Sequence edits in an antibody Fv modelled against a Streptomyces acyl carrier protein

Target, acyl carrier protein from Streptomyces: MTEQLSRLVAGFVPDAAGPIAPDRTLLEHGIDSINLMNLRFEITERFGRTLPLQLLSESTVPALAAHLSADRAHDRA

Starting Fv, numbered sequentially along each chain (residues cited without VH or VL are the target's): VH: EVQLQESGPSLVKPSQTLSLTCSVTGDSITNSDWSWIRKFPGNKLEYMGYIDYSGGTNYHPSLKSRISITRDTSKNQHYLQLSSVTTEDTATYYCANLTQFYWGEGTLVTVSA VL: DIVLTQSPATLSVTPGDSVSLSCRASQSVQSVLHWYQQKSHESPRLLIKYASILASGIPSRFSGSGSGTDFTLSINSVETEDFGMYFCQQQFSTPLTFGGGTKLEIK

A model of the two together, with the target as the first chain:
């Protein structure tokens, strides 16, 4: 999941930011609000979950993977 | 369902400030970004700017000196102000959510002496 | 600004014809390109999002393709309700921009 999310996130940040670093938030990678919204849409389409925007922007990719994994466990309940 | 409705005066005199309200029902305006778009005579669409989920703004550079987009989260409304209007600002004004693809009905604003 | 150039400006067809509308971006917008229909006195109606995803409630005769700079909206077997204006819109980079539109009209 984390590798899959890194590839997905890479499409929504500036190319000049370089590779996705696991210790940087999406905001620190330079995602703007429009691409944050586009990313949230893609996450909803791929994972069936709509994350709060503040949570998404302030997450690192590993933290995002953890949020999506927890939501998947919630769905089985 | 999410609905957007523009409101405000349909006639504005040159040099005055055009002020419009977008009223949103069916979702909180803090859950997304909200845009203003206008359509000129001749079917040209122009993005004007947006207010984001946290209250930050982005404006088209050509309008940056004259535009202000604000919101009132308790009323679930956002607002457009465009100062120093000329007849070239005559257009149909839409509020929209361009990431969830909701559009208001639009309101024609005519700038005329 | 990313310029979106739509062609043709006007397309005259008979119901039942199949058509393709072009949108070309001045630089890559990846796949963040949306297609709208707008009829007289109506708000824009989303047809295709992210280049190729059919919007909810839109008939399957509409389809989209392309990425980067060249995008196509296809209508298989045009129906009378399809006449009107068609706009592409990029949402990759601010300022957001629209194409100049293609008018689809009855021959």
């Amino acid at each position: 999941m984390t590798e899959q999310l890194s590839r997905l996130v890479a499409g929504f940040v500036p190319d000049a930011a370089g590779p996705i670093a696991p210790d940087r938030t999406l905001l620190e990678h330079g995602i703007d609000s429009i691409n944050l919204m586009n990313l949230r849409f893609e996450i909803t389409e791929r994972f069936g979950r709509t994350l709060p925007l503040q949570l998404l922007s302030e997450s690192t990719v590993p933290a995002l993977a953890a949020h999506l994994s927890a939501d998947r466990a919630h769905d089985r309940a | 369902e999410v609905q957007l409705q523009e409101s405000g005066p349909s006639l504005v005199k040159p040099s005055q400030t055009l002020s419009l309200t977008c009223s949103v029902t069916g979702d909180s305006i803090t859950n997304s970004d909200w845009s203003w778009i206008r359509k000129f005579p001749g079917n040209k669409l122009e993005y004007m700017g947006y207010i984001d989920y946290s209250g930050g703004t982005n404006y088209h550079p050509s309008l940056k000196s004259r535009i202000s987009i604000t919101r009132d989260t308790s009323k679930n409304q956002h607002y457009l102000q465009l100062s120093s209007v000329t007849t070239e600002d005559t257009a149909t004004y839409y509020c929209a959510n361009l990431t969830q693809f909701y559009w208001g009905e639009g309101t024609l604003v005519t700038v005329s002496a | 600004d990313i310029v979106l150039t739509q062609s043709p400006a006007t397309l005259s067809v008979t119901p039942g014809d199949s058509v393709s509308l072009s949108c070309r971006a001045s630089q890559s917008v990846q796949s963040v390109l949306h297609w709208y229909q707008q009829k007289s006195h109506e708000s824009p109606r989303l047809l295709i999002k992210y280049a190729s995803i059919l919007a909810s409630g839109i008939p399957s005769r509409f389809s989209g393709s392309g990425s980067g700079t060249d995008f196509t909206l296809s209508i298989n077997s045009v129906e009378t309700e399809d006449f009107g204006m068609y706009f592409c819109q990029q949402q990759f980079s601010t300022p957001l921009t629209f194409g100049g539109g293609t008018k689809l009209e009855i021959k």

All structures and binding changes described here are computational predictions, not experimental observations.

Variant 1. The mutant combining VH p.Asp33Trp with VL p.Phe92His and p.Leu96Met looks, in prediction, like a step backward from the starting Fv, which remains the parent. In the parent, VH Asp33 (CDR-H1) hydrogen-bonds to target Ser33 and lies against Met37. In CDR-L3, the VL Phe92 backbone bonds to Asn35 and VL Leu96 meets Ile34. Tryptophan may be too bulky at VH 33, but the variant cannot be placed reliably, so its contacts are unknown.

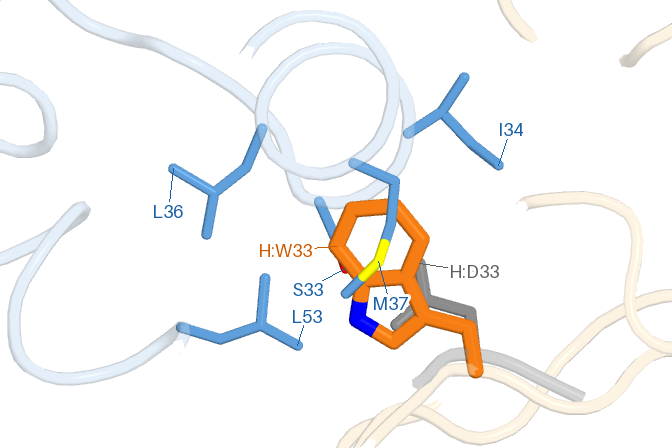
VH p.Asp33Trp, overlaid on the parent's pose near target Ser33, Met37 and Leu53, with the old side chain gray, the new one orange and target residues blue. Dashes in these pictures mark polar contacts in a single prediction; some don't hold up in repeat predictions, and the text doesn't count them.

Variant 2. Predicted binding is impaired with VH p.Asn31Glu plus VL p.Tyr50Phe and p.Phe92Tyr. The parent's VH Asn31 (CDR-H1) bonds to Arg40 through its backbone, while VL Tyr50 (CDR-L2) bonds to Asn38 and rests against Phe41. Phenylalanine keeps that ring but lacks the hydroxyl, and VL 92 gains one. With no dependable model of the complex, the responsible edit is unclear.

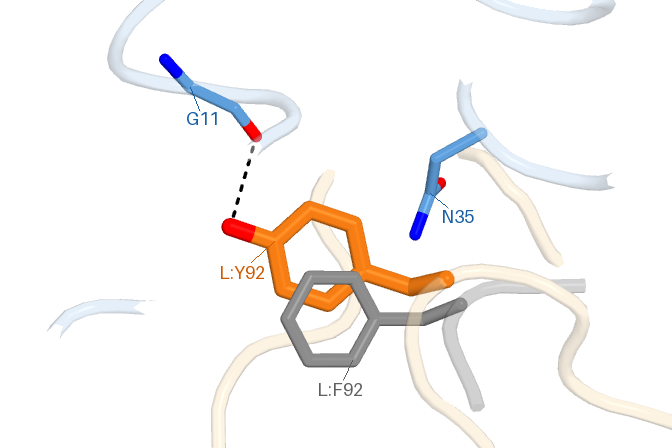
VL p.Phe92Tyr beside target Gly11 and Asn35.

Variant 3. Where VH p.Asp33Gly and p.Tyr50His are made, computed affinity slips. Glycine removes the side chain that met Ser33 and Met37, and histidine offers a smaller, more polar ring where VH Tyr50 (CDR-H2) covered Ser33 and Ile34. Less cover for this helix is a plausible cause, although the binding mode is unresolved.

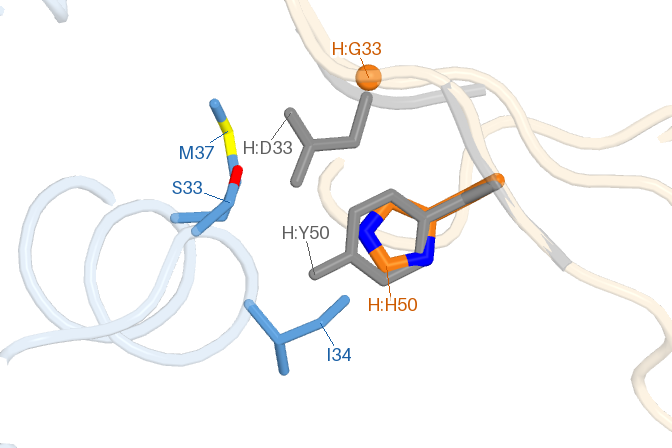
VH p.Tyr50His and p.Asp33Gly, overlaid on the parent's pose, with target Ser33, Ile34 and Met37.

Variant 4. The mutant carrying VH p.Asp33Ile and p.Thr99Asp with VL p.Gln91Arg looks like a large predicted improvement, and becomes the parent. VH Ile33 gives up a hydrogen bond but fits against Ser33, Met37 and Leu53, while VH Asp52 now bonds to Ser33. In CDR-H3, VH Asp99 retains threonine's contact with Met37 and adds a salt bridge to Arg40, and VH Leu98 also reaches Met37. VL Arg91 (CDR-L3) keeps the backbone bond to Asn38. Replacing a charge beside hydrophobic residues and pairing Arg40 with an acid probably help, though neither is tested alone.

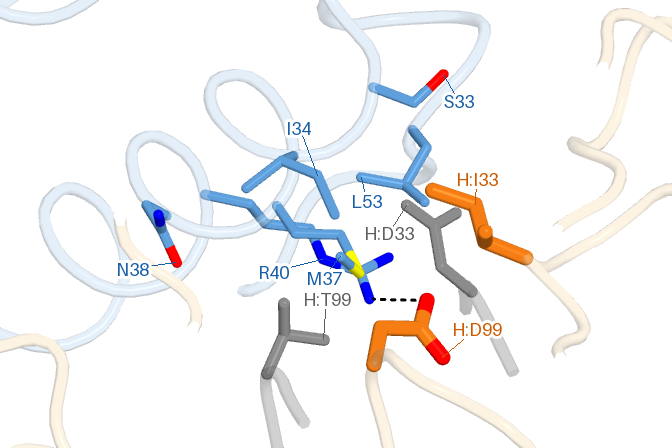
VH p.Asp33Ile and p.Thr99Asp with target Ser33, Met37, Arg40 and Leu53.

Variant 5. Modelled binding is severely impaired by VH p.Tyr50Ser with VL p.Val32Asn and p.Arg91Tyr. Serine loses the ring's contacts with Ser33 and Ile34, and VL Asn32 (CDR-L1) only grazes Asn38, against which valine sat. VH Leu98 leaves Met37. VL Tyr91 keeps the backbone bond and adds contact with Ile34 and Met37, apparently too little to offset the lost packing.

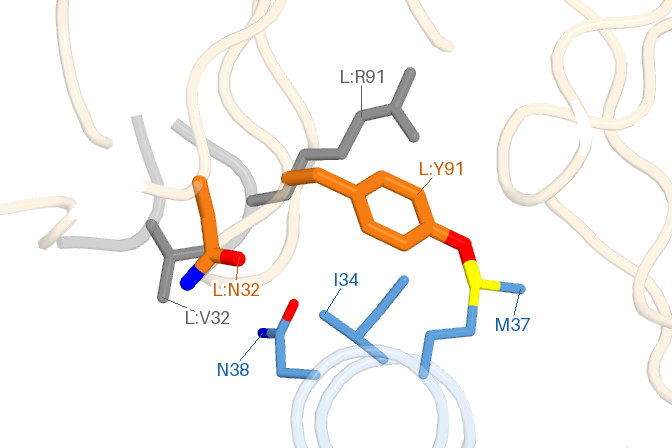
VL p.Arg91Tyr and p.Val32Asn with target Ile34, Met37 and Asn38.

Variant 6. With VH p.Tyr53Asp and p.Asp99Gln plus VL p.Phe92Gln, predicted affinity falls steeply. The parent's VH Tyr53 (CDR-H2) covers Leu36, Leu53 and Gln54 and bonds to Ser57, whereas VL Phe92 merely brushes the target. No trustworthy pose emerges, but a short acid seems ill suited to the leucines, and neutral VH Gln99 cannot form the Arg40 salt bridge.

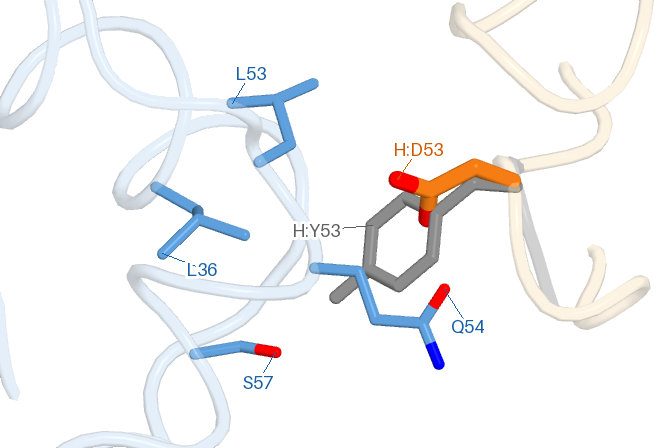
VH p.Tyr53Asp, overlaid on the parent's pose, with target Leu36, Leu53, Gln54 and Ser57.

Variant 7. The combination of VH p.Asp52Ile with VL p.Tyr50Leu and p.Phe92His looks like a long step backward in the model. The first two edits remove the groups that bond to Ser33 (from CDR-H2) and Asn38, and the third alters a marginal contact. Leaving those polar target residues without partners may be costly, but the complex is too uncertain to tell.

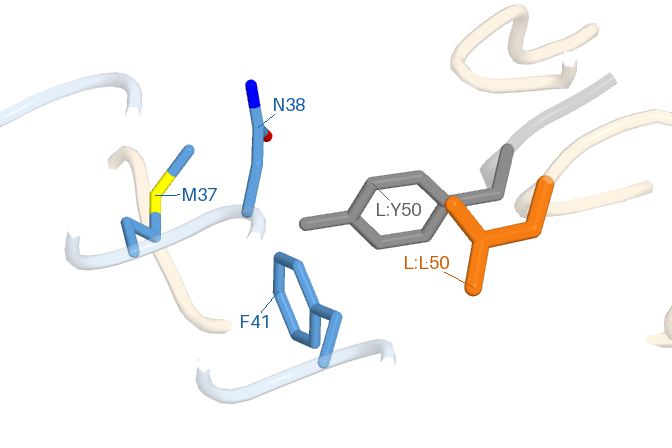
VL p.Tyr50Leu with target Met37, Asn38 and Phe41.

Variant 8. Binding is predicted to be greatly impaired with VH p.Tyr50Trp and p.Asp99Pro plus VL p.Tyr50Phe. Tryptophan enlarges the ring over Ser33 and Ile34, proline removes the partner of Arg40 and constrains CDR-H3, and phenylalanine drops the hydroxyl facing Asn38. Any of these could matter, and no reliable placement is available to distinguish them.

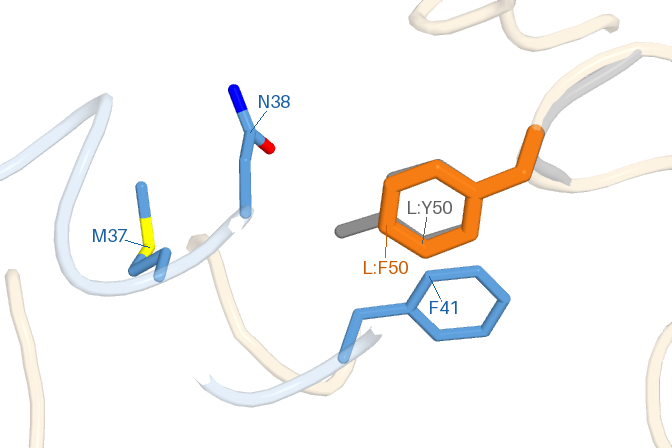
VL p.Tyr50Phe, overlaid on the parent's pose, with target Met37, Asn38 and Phe41.

Variant 9. Where VH p.Tyr50Ile and p.Asp99Phe accompany VL p.Tyr50Ala, expected affinity slips. VH Ile50 makes no lasting contact, and VL Ala50 loses the Asn38 bond and scarcely reaches Phe41. VH Phe99 trades the salt bridge for packing against Ile34 and Met37. The pose shifts: VH Ile33 moves from Leu53 to Ile34, and VH Tyr53 gains Ser33 but loses Leu36 and Gln54. The new hydrophobic contacts seem not to repay these losses.

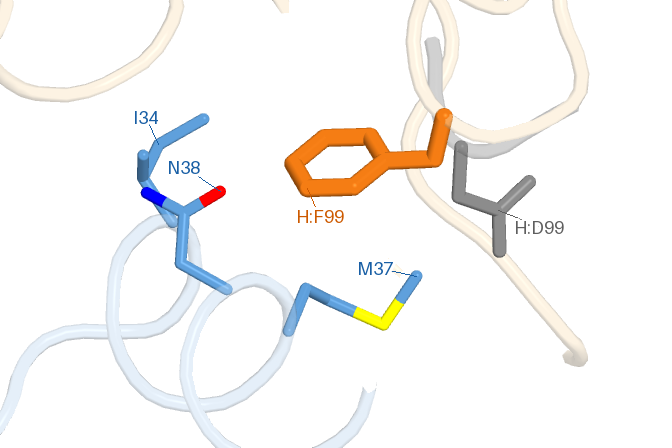
VH p.Asp99Phe with target Ile34, Met37 and Asn38, the parent overlaid on the variant's pose.

Variant 10. The mutant with VH p.Tyr53Phe and VL p.Phe92Trp looks like an improvement in the model, and both edits are carried forward. VH Phe53 loses the hydrogen bond to Ser57 but still lies against Leu36, Leu53, Gln54 and Ser57, suggesting that the ring is what matters. VL Trp92 turns a glancing contact into packing against Phe12 and Asn38, with a backbone bond to Asn38. Its larger surface may explain the gain, which comes despite VL Tyr50 losing its Asn38 bond.

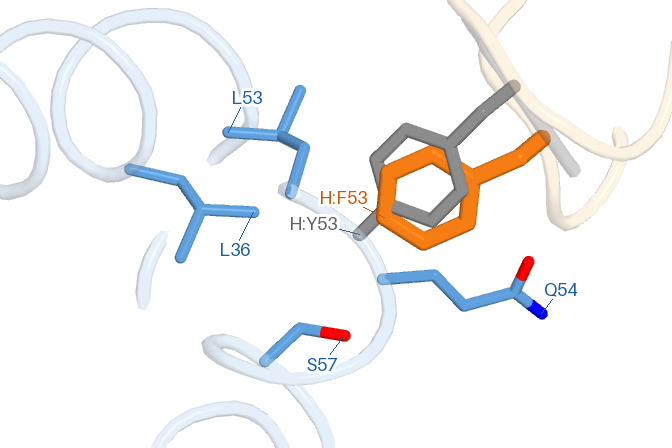
VH p.Tyr53Phe with target Leu36, Leu53, Gln54 and Ser57.

Variant 11. Computed binding is heavily impaired by VH p.Tyr50Ser with VL p.Tyr50Leu and p.Arg91Leu. VH Ser50 again loses Ser33 and Ile34, and VH Leu98 again leaves Met37. VL Leu50 preserves contact with Phe41. VL Leu91 also meets Phe41, but gives up arginine's Met37 contact and Asn38 bond. The loss plausibly reflects a looser hold along this helix.

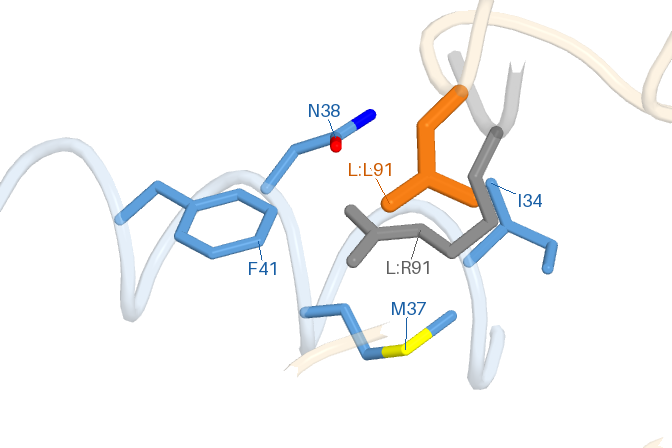
VL p.Arg91Leu with target Ile34, Met37, Asn38 and Phe41.

Variant 12. On making VL p.Tyr50Leu, p.Ile53Leu and p.Leu96Ile, predicted affinity declines. Locally little changes: VL Leu50 still meets Phe41, VL Ile96 still meets Ile34, and VL 53 (CDR-L2) loses only a faint touch on Phe41. Across the interface, however, VH Ile33 loses Met37, VH Phe53 loses Leu36 and VH Asp52 loses its Ser33 bond. These conservative edits may therefore alter how the whole Fv sits.

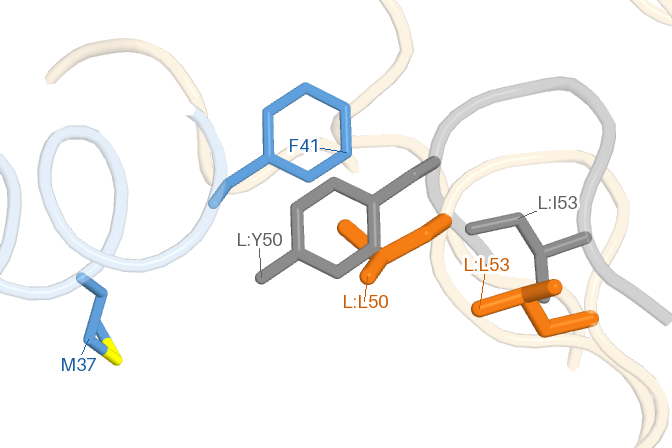
VL p.Tyr50Leu and p.Ile53Leu with target Met37 and Phe41.

Variant 13. The VH p.Tyr50Thr, VL p.Arg91Thr mutant looks like a predicted step backward. VH Thr50 only skims Ser33 and Ile34, and VH Asp52 touches Ser33 without bonding to it. VL Thr91 bonds to Asn38 through its backbone but lacks arginine's contact with Met37. Both threonines may be too short to fill the space left behind.

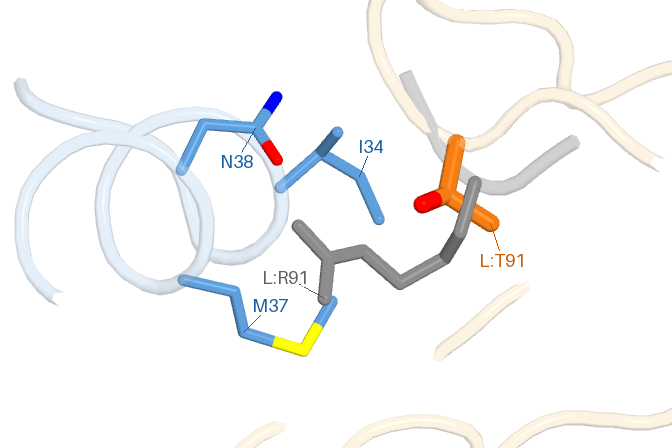
VL p.Arg91Thr with target Ile34, Met37 and Asn38.

Variant 14. Predicted binding is improved with VL p.Gln30Arg, p.Ser31Thr and p.Ile53Tyr, and this variant becomes the parent. In CDR-L1, VL Arg30 bonds to the Gly11 backbone where glutamine had no stable contact, while VL Thr31, like serine, has none. VL Tyr53 lies against Phe41 and Glu45, where isoleucine hardly reached Phe41. VL Tyr50 regains its Asn38 bond and packs there as VL Trp92 withdraws, and VH Asp52 adds packing against Ser33. Longer side chains at the rim probably help by widening the interface, though their shares are unknown.

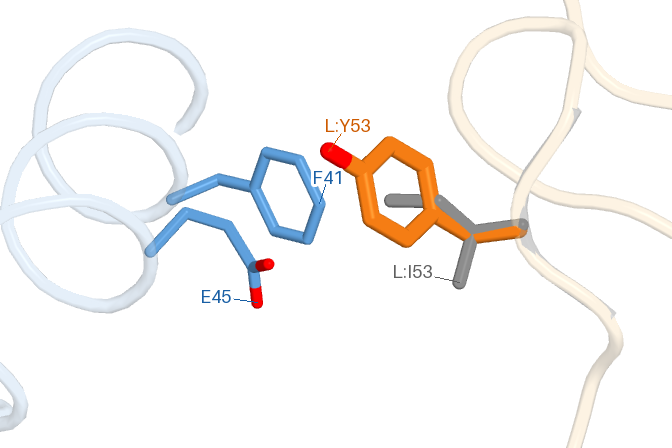
VL p.Ile53Tyr with target Phe41 and Glu45, the earlier binder overlaid on the variant's pose.

Variant 15. Where VL p.Arg91Tyr and p.Thr94Tyr are made in CDR-L3, modelled affinity drops. VL Tyr91 keeps the backbone bond and adds Met37, while VL Tyr94 loses threonine's light touch on Ile34. VH Leu98 gains Ile34, but VH Ile33 loses Met37, VH Asp52 stops packing against Ser33, and the parent's backbone bond from VL Trp92 to Asn35 disappears. The added rings may unsettle neighbouring contacts.

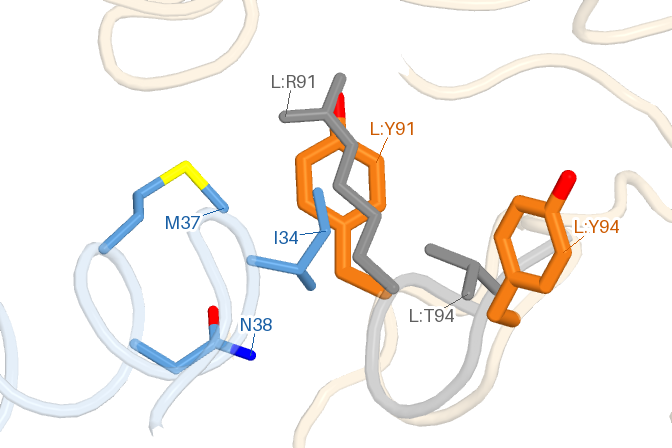
VL p.Arg91Tyr and p.Thr94Tyr with target Ile34, Met37 and Asn38.

Variant 16. The mutant with VH p.Tyr50Ile plus VL p.Val32Phe and p.Tyr53Trp looks about even with the parent in prediction, and is not carried forward. VH Ile50 holds Ile34 here, and VL Trp53 holds Phe41 and Glu45, as the tyrosines did. VL Phe32 keeps Asn38 and adds Phe12, and VL Arg30 forms a salt bridge with Glu42, but VL Tyr50 loses Asn38. Gains and losses appear to cancel.

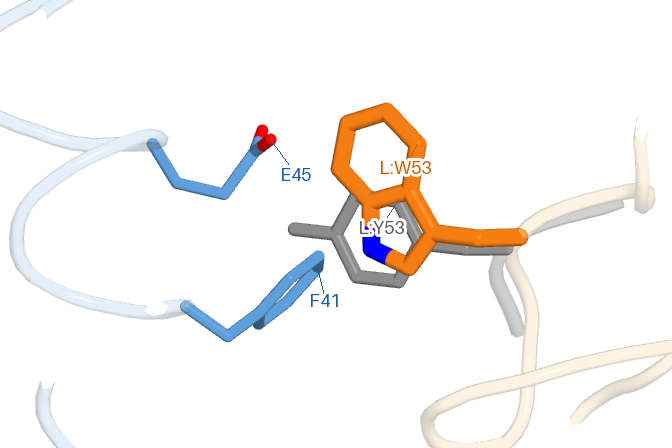
VL p.Tyr53Trp with target Phe41 and Glu45.

Variant 17. Binding is expected to be impaired with VH p.Ile33Leu plus VL p.Arg91Lys and p.Leu96Arg, so the parent stays. VH Leu33 keeps Ser33 and Met37 but exchanges Leu53 for Ile34. VL Lys91 preserves the backbone bond, and VL Arg96 retains Ile34 while adding a salt bridge to Asp32. The contacts do not clearly explain the decline, although placing a charge beside Ile34 could cost more than the bridge returns.

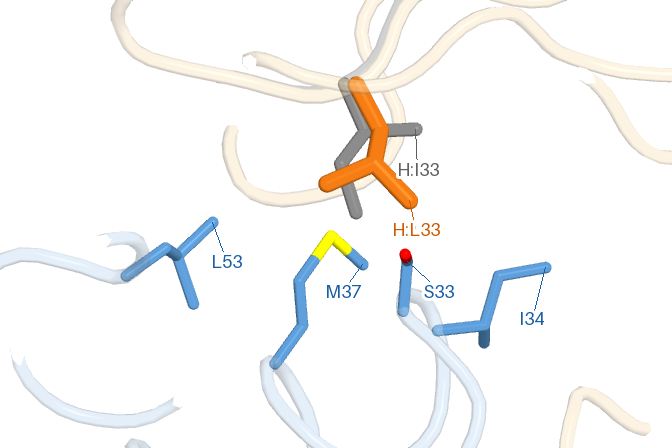
VH p.Ile33Leu with target Ser33, Ile34, Met37 and Leu53.

The best design is variant 14, with a confidently modelled interface and far better predicted binding than the starting Fv. It carries VH p.Asp33Ile, p.Tyr53Phe and p.Thr99Asp, and VL p.Gln30Arg, p.Ser31Thr, p.Ile53Tyr, p.Gln91Arg and p.Phe92Trp.

Final sequence: VH: EVQLQESGPSLVKPSQTLSLTCSVTGDSITNSIWSWIRKFPGNKLEYMGYIDFSGGTNYHPSLKSRISITRDTSKNQHYLQLSSVTTEDTATYYCANLDQFYWGEGTLVTVSA VL: DIVLTQSPATLSVTPGDSVSLSCRASQSVRTVLHWYQQKSHESPRLLIKYASYLASGIPSRFSGSGSGTDFTLSINSVETEDFGMYFCQQRWSTPLTFGGGTKLEIK

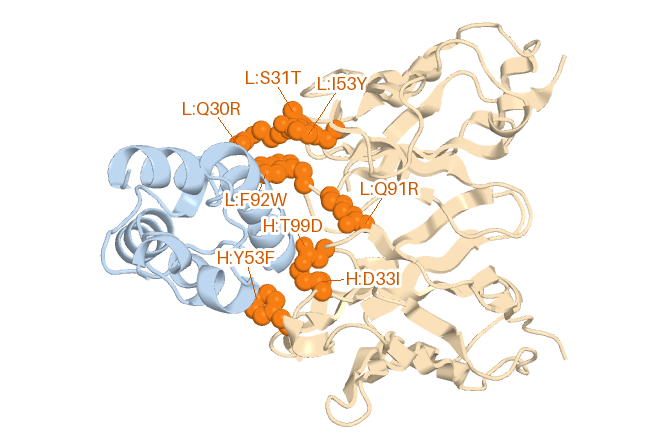
The final complex, with the target pale blue, the Fv pale orange and side chains that differ from the start shown as orange spheres.

The predictions favor hydrophobic cover for the helical stretch from Ser33 to Phe41, with well-placed polar partners. Met37 is met by VH Ile33, which also reaches Leu53, and by VH Leu98. Ile34 suits VL Leu96 and a sizeable side chain at VH 50, tyrosine or in one setting isoleucine. The Leu36 and Leu53 patch suits an aromatic ring at VH 53, with no hydroxyl needed. Acids at VH 52 and VH 99 pair with Ser33 and Arg40, while VL Tyr50 and the backbones of VL Arg91 and Trp92 bond to Asn38 and Asn35. At the rim, the predictions favor large side chains: VL Trp92 against Phe12, VL Arg30 toward Gly11, and an aromatic VL 53 over Phe41 and Glu45.

They disfavor variants with serine or threonine at VH 50, those that remove the acid at VH 52 or VH 99, and those that replace VL Tyr50 or Arg91. Because every variant combines edits, these preferences are inferences, and a new contact is no guarantee of better predicted binding.